Client: What is the starting design, and how does it sit on the target?

Consultant: It is a nanobody against a Nocardia protein containing a proteinase inhibitor I42 chagasin domain.

Target: MVRMTLTATVGEVFEIDLKSTPTTGYRWQPTDLPAGIELTESTFTPIPDAEPGDGGTQHFRLRGTTRGHYTIEFRLERSWNNEAVDTHTTDIDIT

Starting nanobody: QVQLQESGGGLEQAGDSLRLSCAASGLPISRYSMGWFRQAPGKEREFVAYIGSSGSLLYYTNSVKGRFTISRDNAKNTVYLQMNSLKPEDTAVYYCARLLFFNGAEEPSNWDYWGQGTQVTVSS

Co-folded model of the target and the binder:
């Protein structure tokens, strides 16, 4: 998807699913979540029939607590030193 | 056996309404984001609407905002597109699809199942 502004309803949980290869030492982390957006859960699901070194999906469940316009940033970081090598941003309207 | 099946297309007049359905069989969609796309003759397939797995996260392309509504019924394993105030430029084959990864939506492989499409024709 090209850069898009999504919408979600205040108080309702929504999910952002990011492709991840954590065995390479990199994981997505939300960065400086704006006031009005909270992370409620973060889980990982490996691909079916995964072998060591295979990836999966990081599931981020979030909730907007205040109506507004937000940019949510995730950084792909090395797990041992938090060096960031990529960024994913999502523009979202909480209504 | 395992597929997305669109239905509900037809010939309509401008200003009419139409509801499309996308039923999944042998394929769970309840934990997945879903989208509607359309392809007019001689044009590339374009993105129309998106709905997250919980039904809460939504997107509409600008040309359909305020006229189209995407919804889902996870108990029926079905996604809907309510199309109001139809215009001739809405004429296209409409497809539903399942998304695996949000951060790779520009990659064709991240839409892992597609329906066969349903024709919507709107005459002026």
């Amino acid at each position: 998807m090209v850069r898009m502004t999504l919408t979600a309803t205040v108080g309702e949980v929504f999910e952002i699913d990011l492709k991840s290869t954590p065995t390479t030492g990199y994981r997505w982390q939300p960065t400086d979540l704006p006031a009005g957006i909270e992370l409620t859960e973060s889980t990982f699901t490996p691909i079916p029939d995964a072998e060591p070194g295979d990836g999966g999906t990081q599931h981020f469940r979030l909730r907007g607590t205040t109506r507004g316009h937000y940019t949510i940033e995730f950084r792909l970081e090395r797990s041992w030193n938090n060096e960031a090598v990529d960024t994913h941003t999502t523009d979202i309207d909480i209504t | 056996q395992v597929q997305l099946q669109e239905s509900g297309g037809g010939l309509e007049q401008a200003g009419d309404s139409l509801r499309l359905s996308c039923a999944a069989s042998g394929l769970p969609i309840s934990r997945y984001s879903m989208g509607w796309f359309r392809q007019a003759p001689g044009k590339e397939r374009e993105f129309v609407a998106y709905i997250g797995s919980s039904g809460s996260l939504l997107y509409y392309t600008n040309s359909v905002k305020g006229r189209f509504t995407i919804s889902r019924d996870n108990a029926k394993n079905t996604v809907y597109l309510q199309m109001n105030s139809l215009k001739p430029e809405d004429t296209a084959v409409y497809y539903c699809a399942r998304l695996l990864f949000f951060n790779g939506a520009e990659e064709p492989s991240n839409w892992d199942y597609w329906g066969q499409g349903t024709q919507v024709t709107v005459s002026s």

Numbering is sequential along each chain. All structures and outcomes here are computed, with no experimental check. The binder's CDR2 covers target Leu6, Phe14 and Ile92, and its CDR3 runs alongside target residues 16 to 19. Each loop makes a backbone hydrogen bond to a target strand, at Thr7 and Asp17 respectively.

Client: The first candidate has Y50F and S56Y. Binder Tyr50 touches target Met1 and Leu6, and Ser56 hydrogen-bonds to target Glu12. How does the pair affect predicted affinity?

Consultant: It probably lowers it greatly, and no reliable pose emerges. Tyrosine may be too bulky at 56, but the two changes cannot be separated.

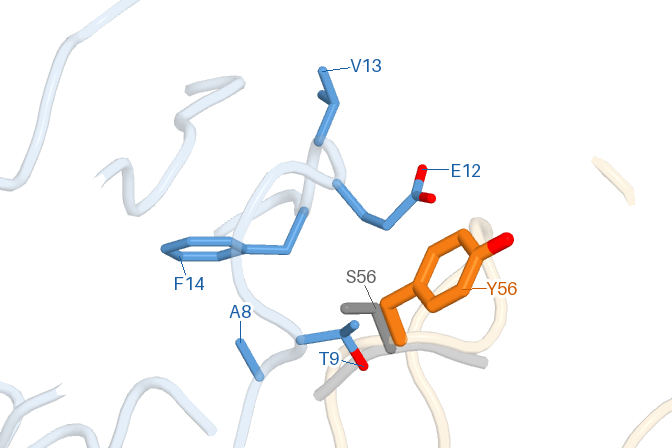
S56Y near target Thr9, Glu12 and Val13, with the old side chain gray, the new one orange and the target blue. The close-ups each come from a single predicted structure, whose polar contacts are dashed; the discussion ignores those that don't recur across predictions.

Client: Are S54F, F101Y and F102L good or bad for predicted binding? Binder Ser54 bonds to target Val13's backbone, Phe101 touches target Lys19, and Phe102 contacts target Leu6, Ile16, Asp17, His88 and Thr90.

Consultant: Good, and this becomes the working design. Phe54 lies against target Val13, Glu15 and Arg61, Tyr101 adds target Thr57, and Leu102 keeps target Leu6, Ile16 and the Asp17 backbone bond. The extra surface covered at 54 may help, though credit is shared.

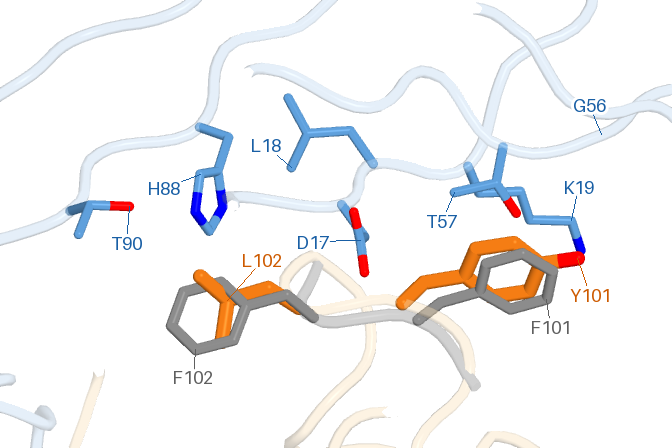
F102L and F101Y beside target Asp17, Lys19, Thr57 and His88.

Client: Binder Glu106 only grazes target Met1. Can E106W be regarded as beneficial in the model?

Consultant: No, it is predicted to be detrimental. Trp106 reaches target Met4, but binder Tyr59 loses target Leu6, so the large ring may disturb nearby packing.

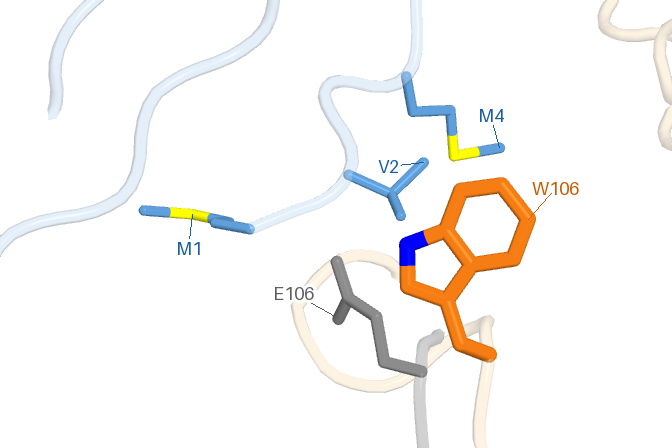
E106W near target Met1 and Met4.

Client: What is the predicted outcome of L57H, Y101W and N103L? Binder Leu57 nestles against target Leu6, Phe14 and Ile92, and Tyr101 against target Lys19 and Thr57. Asn103 touches target Leu18 and His88 and bonds to Lys19's backbone.

Consultant: A large reduction, with no dependable pose. Polar histidine on a hydrophobic patch is one plausible cause.

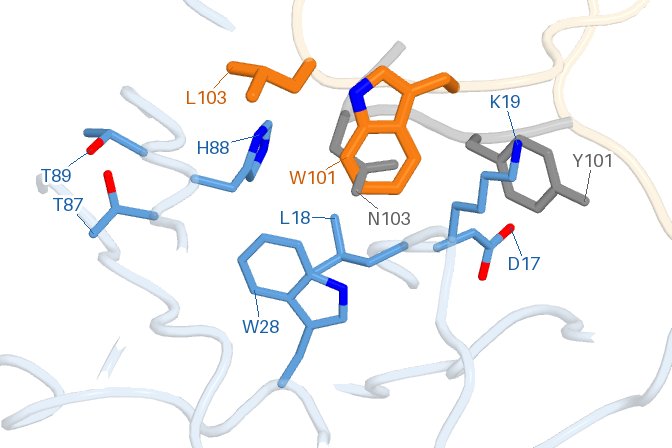
Y101W and N103L laid onto the earlier pose, near target Leu18, Lys19 and His88.

Client: How does N103T alone, replacing that same asparagine, alter predicted affinity?

Consultant: It probably raises it, and we carry it forward. Thr103 gives up the target Lys19 bond for one to His88, while binder Tyr101 gains target Leu18. A compact polar side chain seems to suit this spot.

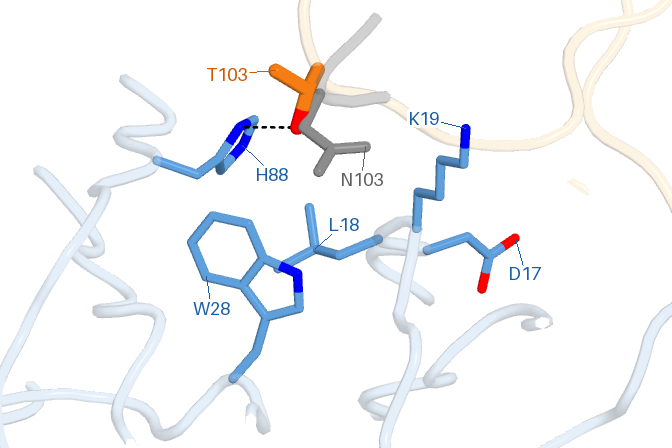
N103T beside target Leu18, Lys19 and His88.

Client: Good or bad in the model: F54H with Y101M? Binder Phe54 covers target Val13, Glu15 and Arg61, and Tyr101 covers target Leu18 and Lys19.

Consultant: Very bad for predicted binding, and the placement becomes uncertain. Both sites may favor a broad six-membered ring, though either change could be responsible.

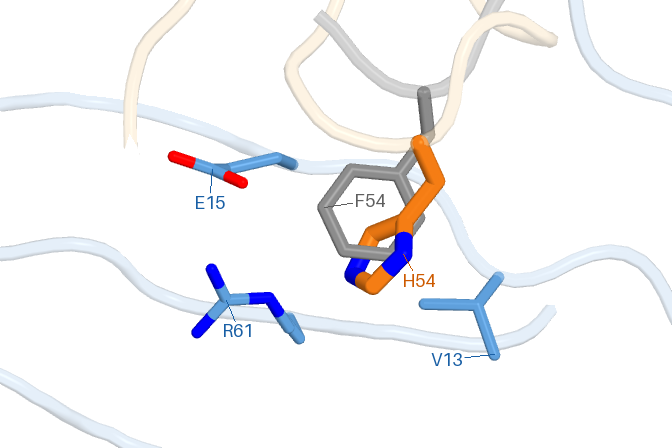
F54H near target Val13, Glu15 and Arg61.

Client: Next come L57Q, Y101I and L102M. Binder Leu57 and Tyr101 sit as before, and Leu102 meets target Leu6, Ile16, Asp17 and His88. Can these be expected to benefit binding?

Consultant: No, they are predicted to be highly detrimental, leaving no credible pose. Burying glutamine's amide among hydrocarbons could be costly, as could losing the ring at 101.

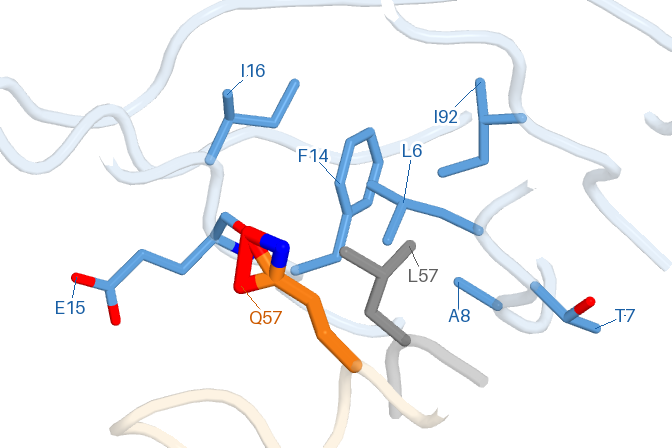
L57Q among target Leu6, Phe14 and Ile92.

Client: What is the modelled outcome of F54L, S56N and L57F? Binder Phe54 and Leu57 hold their usual patches, while Ser56 touches target Glu12 and bonds to Val13's backbone.

Consultant: A steep reduction, without a settled pose. Position 57 stays hydrophobic, so shape may matter too, but the other changes cloud that inference.

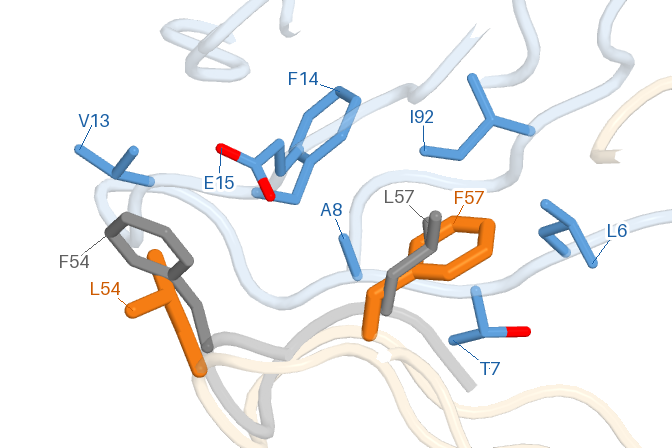
L57F and F54L laid onto the earlier pose, near target Leu6, Val13 and Phe14.

Client: Binder Leu58 pairs with target Thr7 through the backbone. What does L58K do to predicted affinity?

Consultant: It probably lowers it. The pairing survives, while binder Phe47 loses target Met4 and Ser56 moves from target Glu12 and Val13 to Thr9. These shifts offer no clear explanation.

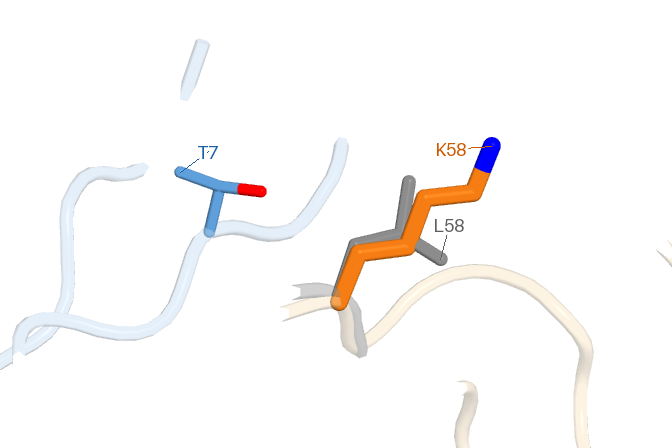
L58K beside target Thr7.

Client: Binder Ala105 and Glu106 both now touch target Met4. Are A105F and E106W together good or bad for predicted binding?

Consultant: Good, and both join the working design. Phe105 spans target Met4 and Leu6, and Trp106 rests on Met4, plausibly burying more hydrophobic surface. That comes despite binder Arg31 nearing the like-charged target Arg61. E106W alone fared worse on an earlier design, so its value seems to depend on its neighbors.

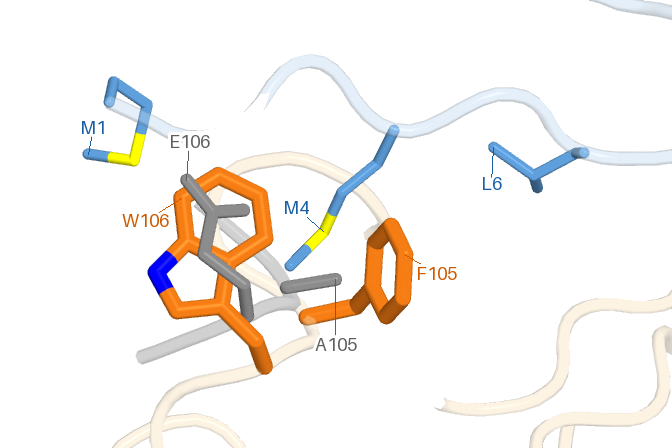
A105F and E106W near target Met4 and Leu6.

Client: Can L57E, L58D and F105W be considered beneficial in the model? They replace binder Leu57 on its hydrophobic patch, Leu58 beside target Thr7, and Phe105 over target Met4 and Leu6.

Consultant: No, predicted binding suffers badly and no firm pose remains. Burying a charge at 57 is a likely contributor.

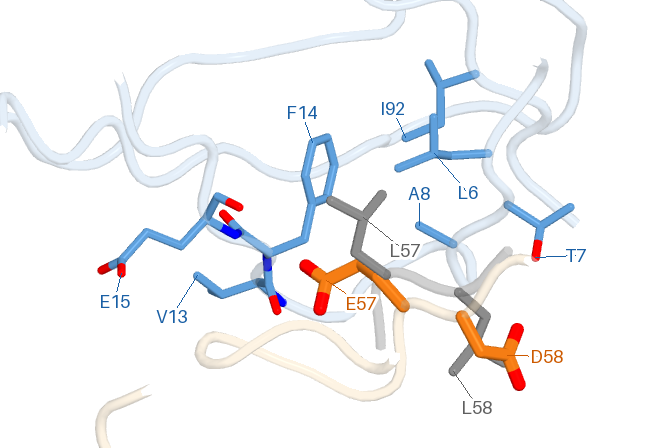
L57E and L58D laid onto the earlier pose, near target Leu6, Thr7 and Phe14.

Client: What is the predicted outcome of R31K, S56K and F105I? Binder Arg31 is near target Arg61, Ser56 bonds to target Thr9's backbone, and Phe105 sits as before.

Consultant: A major reduction, with the pose unresolved. Lysine keeps the positive charge at 31 and may crowd 56, while isoleucine may cover less than the ring it replaces.

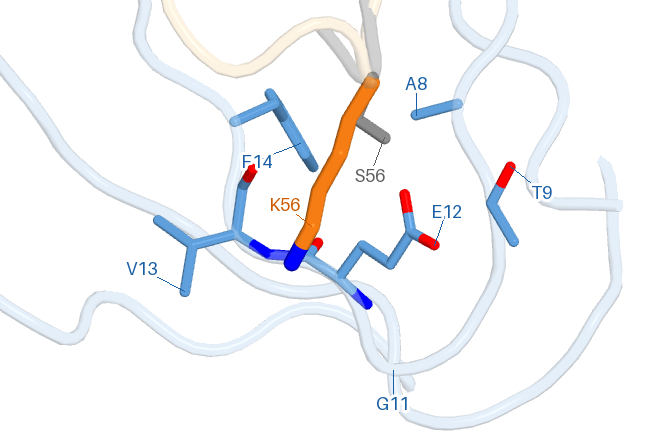
S56K laid onto the earlier pose, near target Thr9, Glu12 and Val13.

Client: How does L57I affect expected affinity? Binder Leu57 still contacts target Leu6, Phe14 and Ile92.

Consultant: It probably lowers it sharply, and no trustworthy pose is found. Isoleucine has the same size and similar hydrophobicity but branches nearer the backbone, so this site appears to demand leucine's shape.

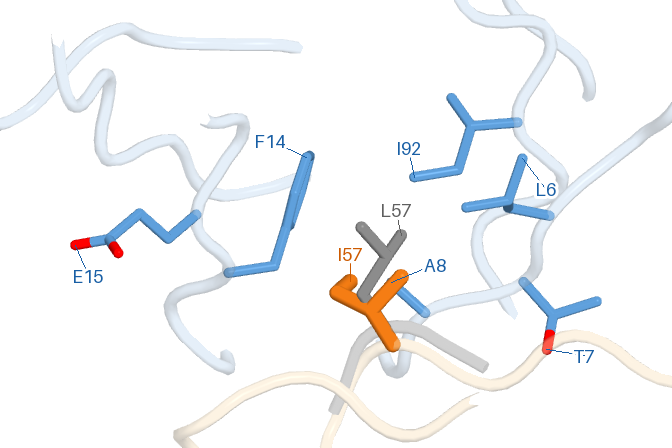
L57I laid onto the earlier pose, among target Leu6, Phe14 and Ile92.

Client: Binder Tyr50 touches target Leu6. Is Y50L good or bad for predicted binding?

Consultant: Neither, so the working design stands. Leu50 makes no lasting contact, while binder Leu102 picks up target Leu6 and Leu57 loses target Ile92. The ring at 50 seems dispensable here.

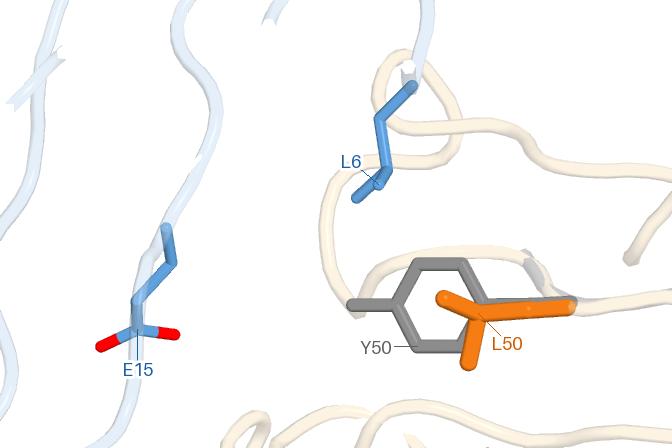
Y50L near target Leu6 and Glu15.

Client: Would S33D, S56G and T103I count as beneficial in the model? Binder Ser33 brushes target Asp17, Ser56 bonds to target Thr9, and Thr103 to target His88.

Consultant: No, they look strongly detrimental to predicted binding and give no reliable pose. Asp33 could repel target Asp17, and the other two changes remove hydroxyls available for hydrogen bonds.

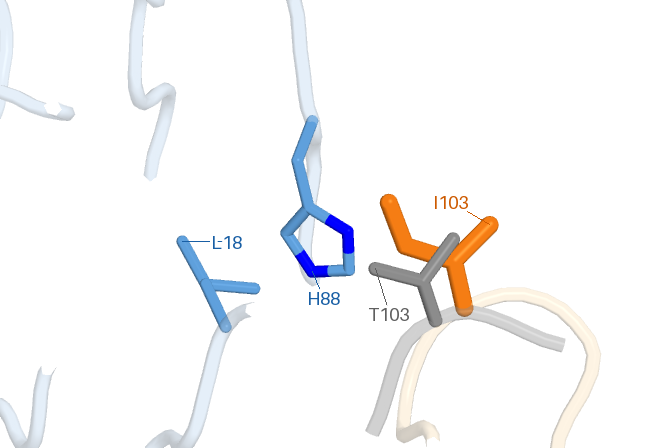
T103I laid onto the earlier pose, near target Leu18 and His88.

Client: What is the computed outcome of L57F, Y101F and F105Y? Binder Leu57 and Phe105 both meet target Leu6, and Tyr101 touches target Leu18, Lys19 and Thr57.

Consultant: A large reduction, with no convincing pose. The starting design holds a pose with Phe101, so suspicion falls more on crowding at 57 or the added hydroxyl at 105.

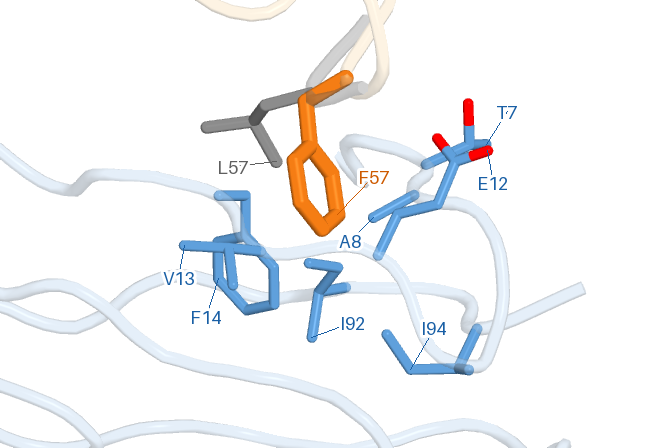
L57F laid onto the earlier pose, near target Phe14 and Ile92.

Client: How does L58K affect predicted affinity in the present working design, where binder Leu58 still pairs with target Thr7?

Consultant: It probably leaves it unchanged, and we keep leucine. The backbone bond persists, and binder Ser53 regains a bond to target Glu15. Since lysine fared worse earlier, tolerance seems to depend on context.

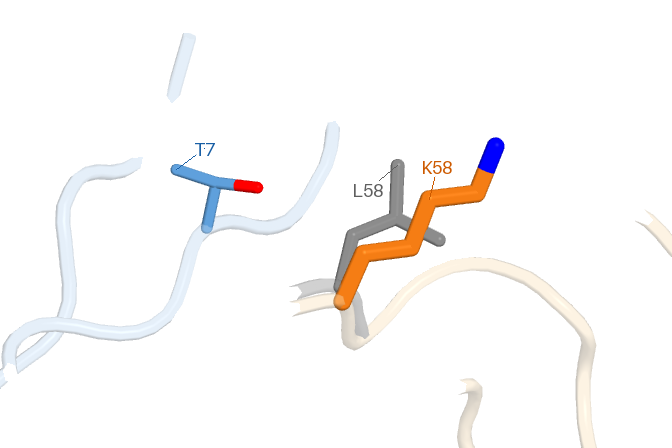
L58K next to target Thr7.

Client: Binder Tyr59 lies across target Met4, Thr5 and Leu6. Good or bad for predicted binding: Y59L?

Consultant: Very bad, and the model cannot place the binder with confidence. Leucine probably cannot cover that stretch as the flat tyrosine does.

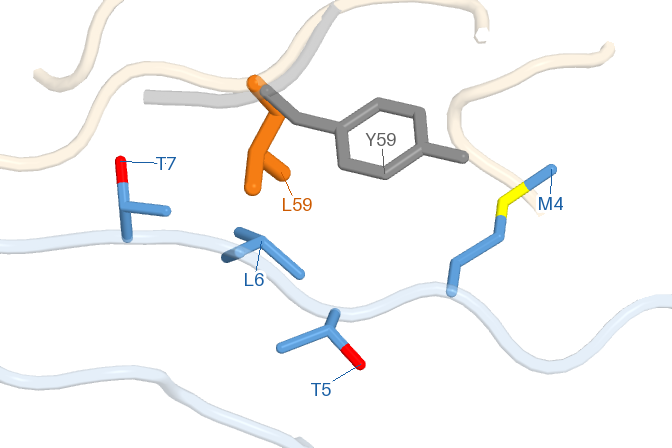
Y59L laid onto the earlier pose, near target Met4, Thr5 and Leu6.

Client: Can F54S, L102F and W106E be regarded as beneficial in the model? Binder Phe54 covers target Val13, Glu15 and Arg61, Leu102 meets target Ile16 and Asp17, and Trp106 touches target Met4.

Consultant: No, restoring these starting residues is predicted to be highly detrimental. Phe102 adds target Leu6, His88 and Thr90, but Ser54 keeps only a bond to target Val13, and binder Tyr101 loses target Leu18 and Thr57. Extra contacts at 102 apparently cannot offset the losses.

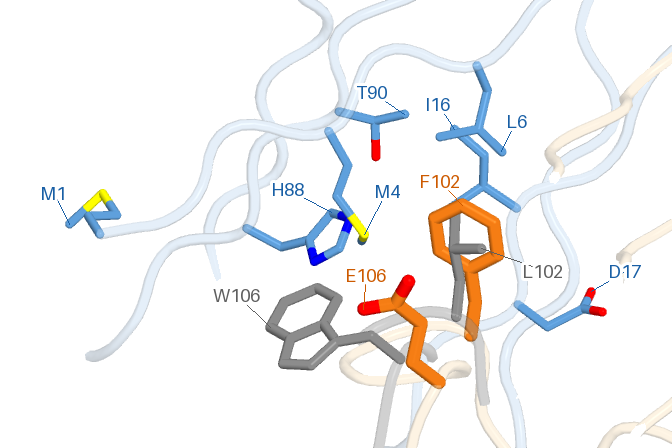
L102F and W106E near target Met4, Ile16 and His88.

Client: Which design is best overall?

Consultant: The one carrying S54F, F101Y, F102L, N103T, A105F and E106W. Its predicted binding is far better than the start's, with a confidently modelled interface.

Final nanobody: QVQLQESGGGLEQAGDSLRLSCAASGLPISRYSMGWFRQAPGKEREFVAYIGSFGSLLYYTNSVKGRFTISRDNAKNTVYLQMNSLKPEDTAVYYCARLLYLTGFWEPSNWDYWGQGTQVTVSS

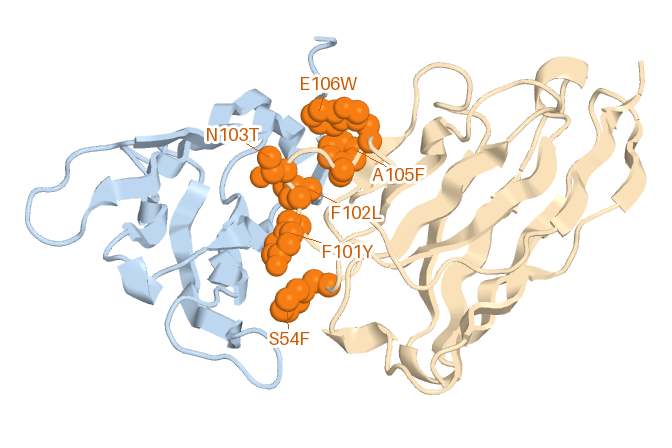
The final complex, with the target pale blue, the binder pale orange and changed side chains as orange spheres.

Client: So what does this target want from a binder?

Consultant: The predictions favor close-fitting hydrophobic cover around target Leu6, with backbone bonds from binder 58 and 102 to target Thr7 and Asp17. Single changes give the clearest evidence: leucine at 57 against target Leu6, Phe14 and Ile92, tyrosine at 59 across target Met4 to Leu6, and threonine at 103 bonding to target His88.

With less certainty, because they were mostly changed in groups, they favor binder Phe54 over target Val13, Glu15 and Arg61, a small polar Ser56, Tyr101 on target Leu18 and Lys19, Leu102 on target Ile16, and Phe105 together with Trp106 over target Met4. Binder positions 50 and 58 allow some latitude. The predictions argue against reshaping Leu57 or removing the ring at 59, and more tentatively against polarity or charge at 57, bulk at 56, and an acidic residue facing target Asp17.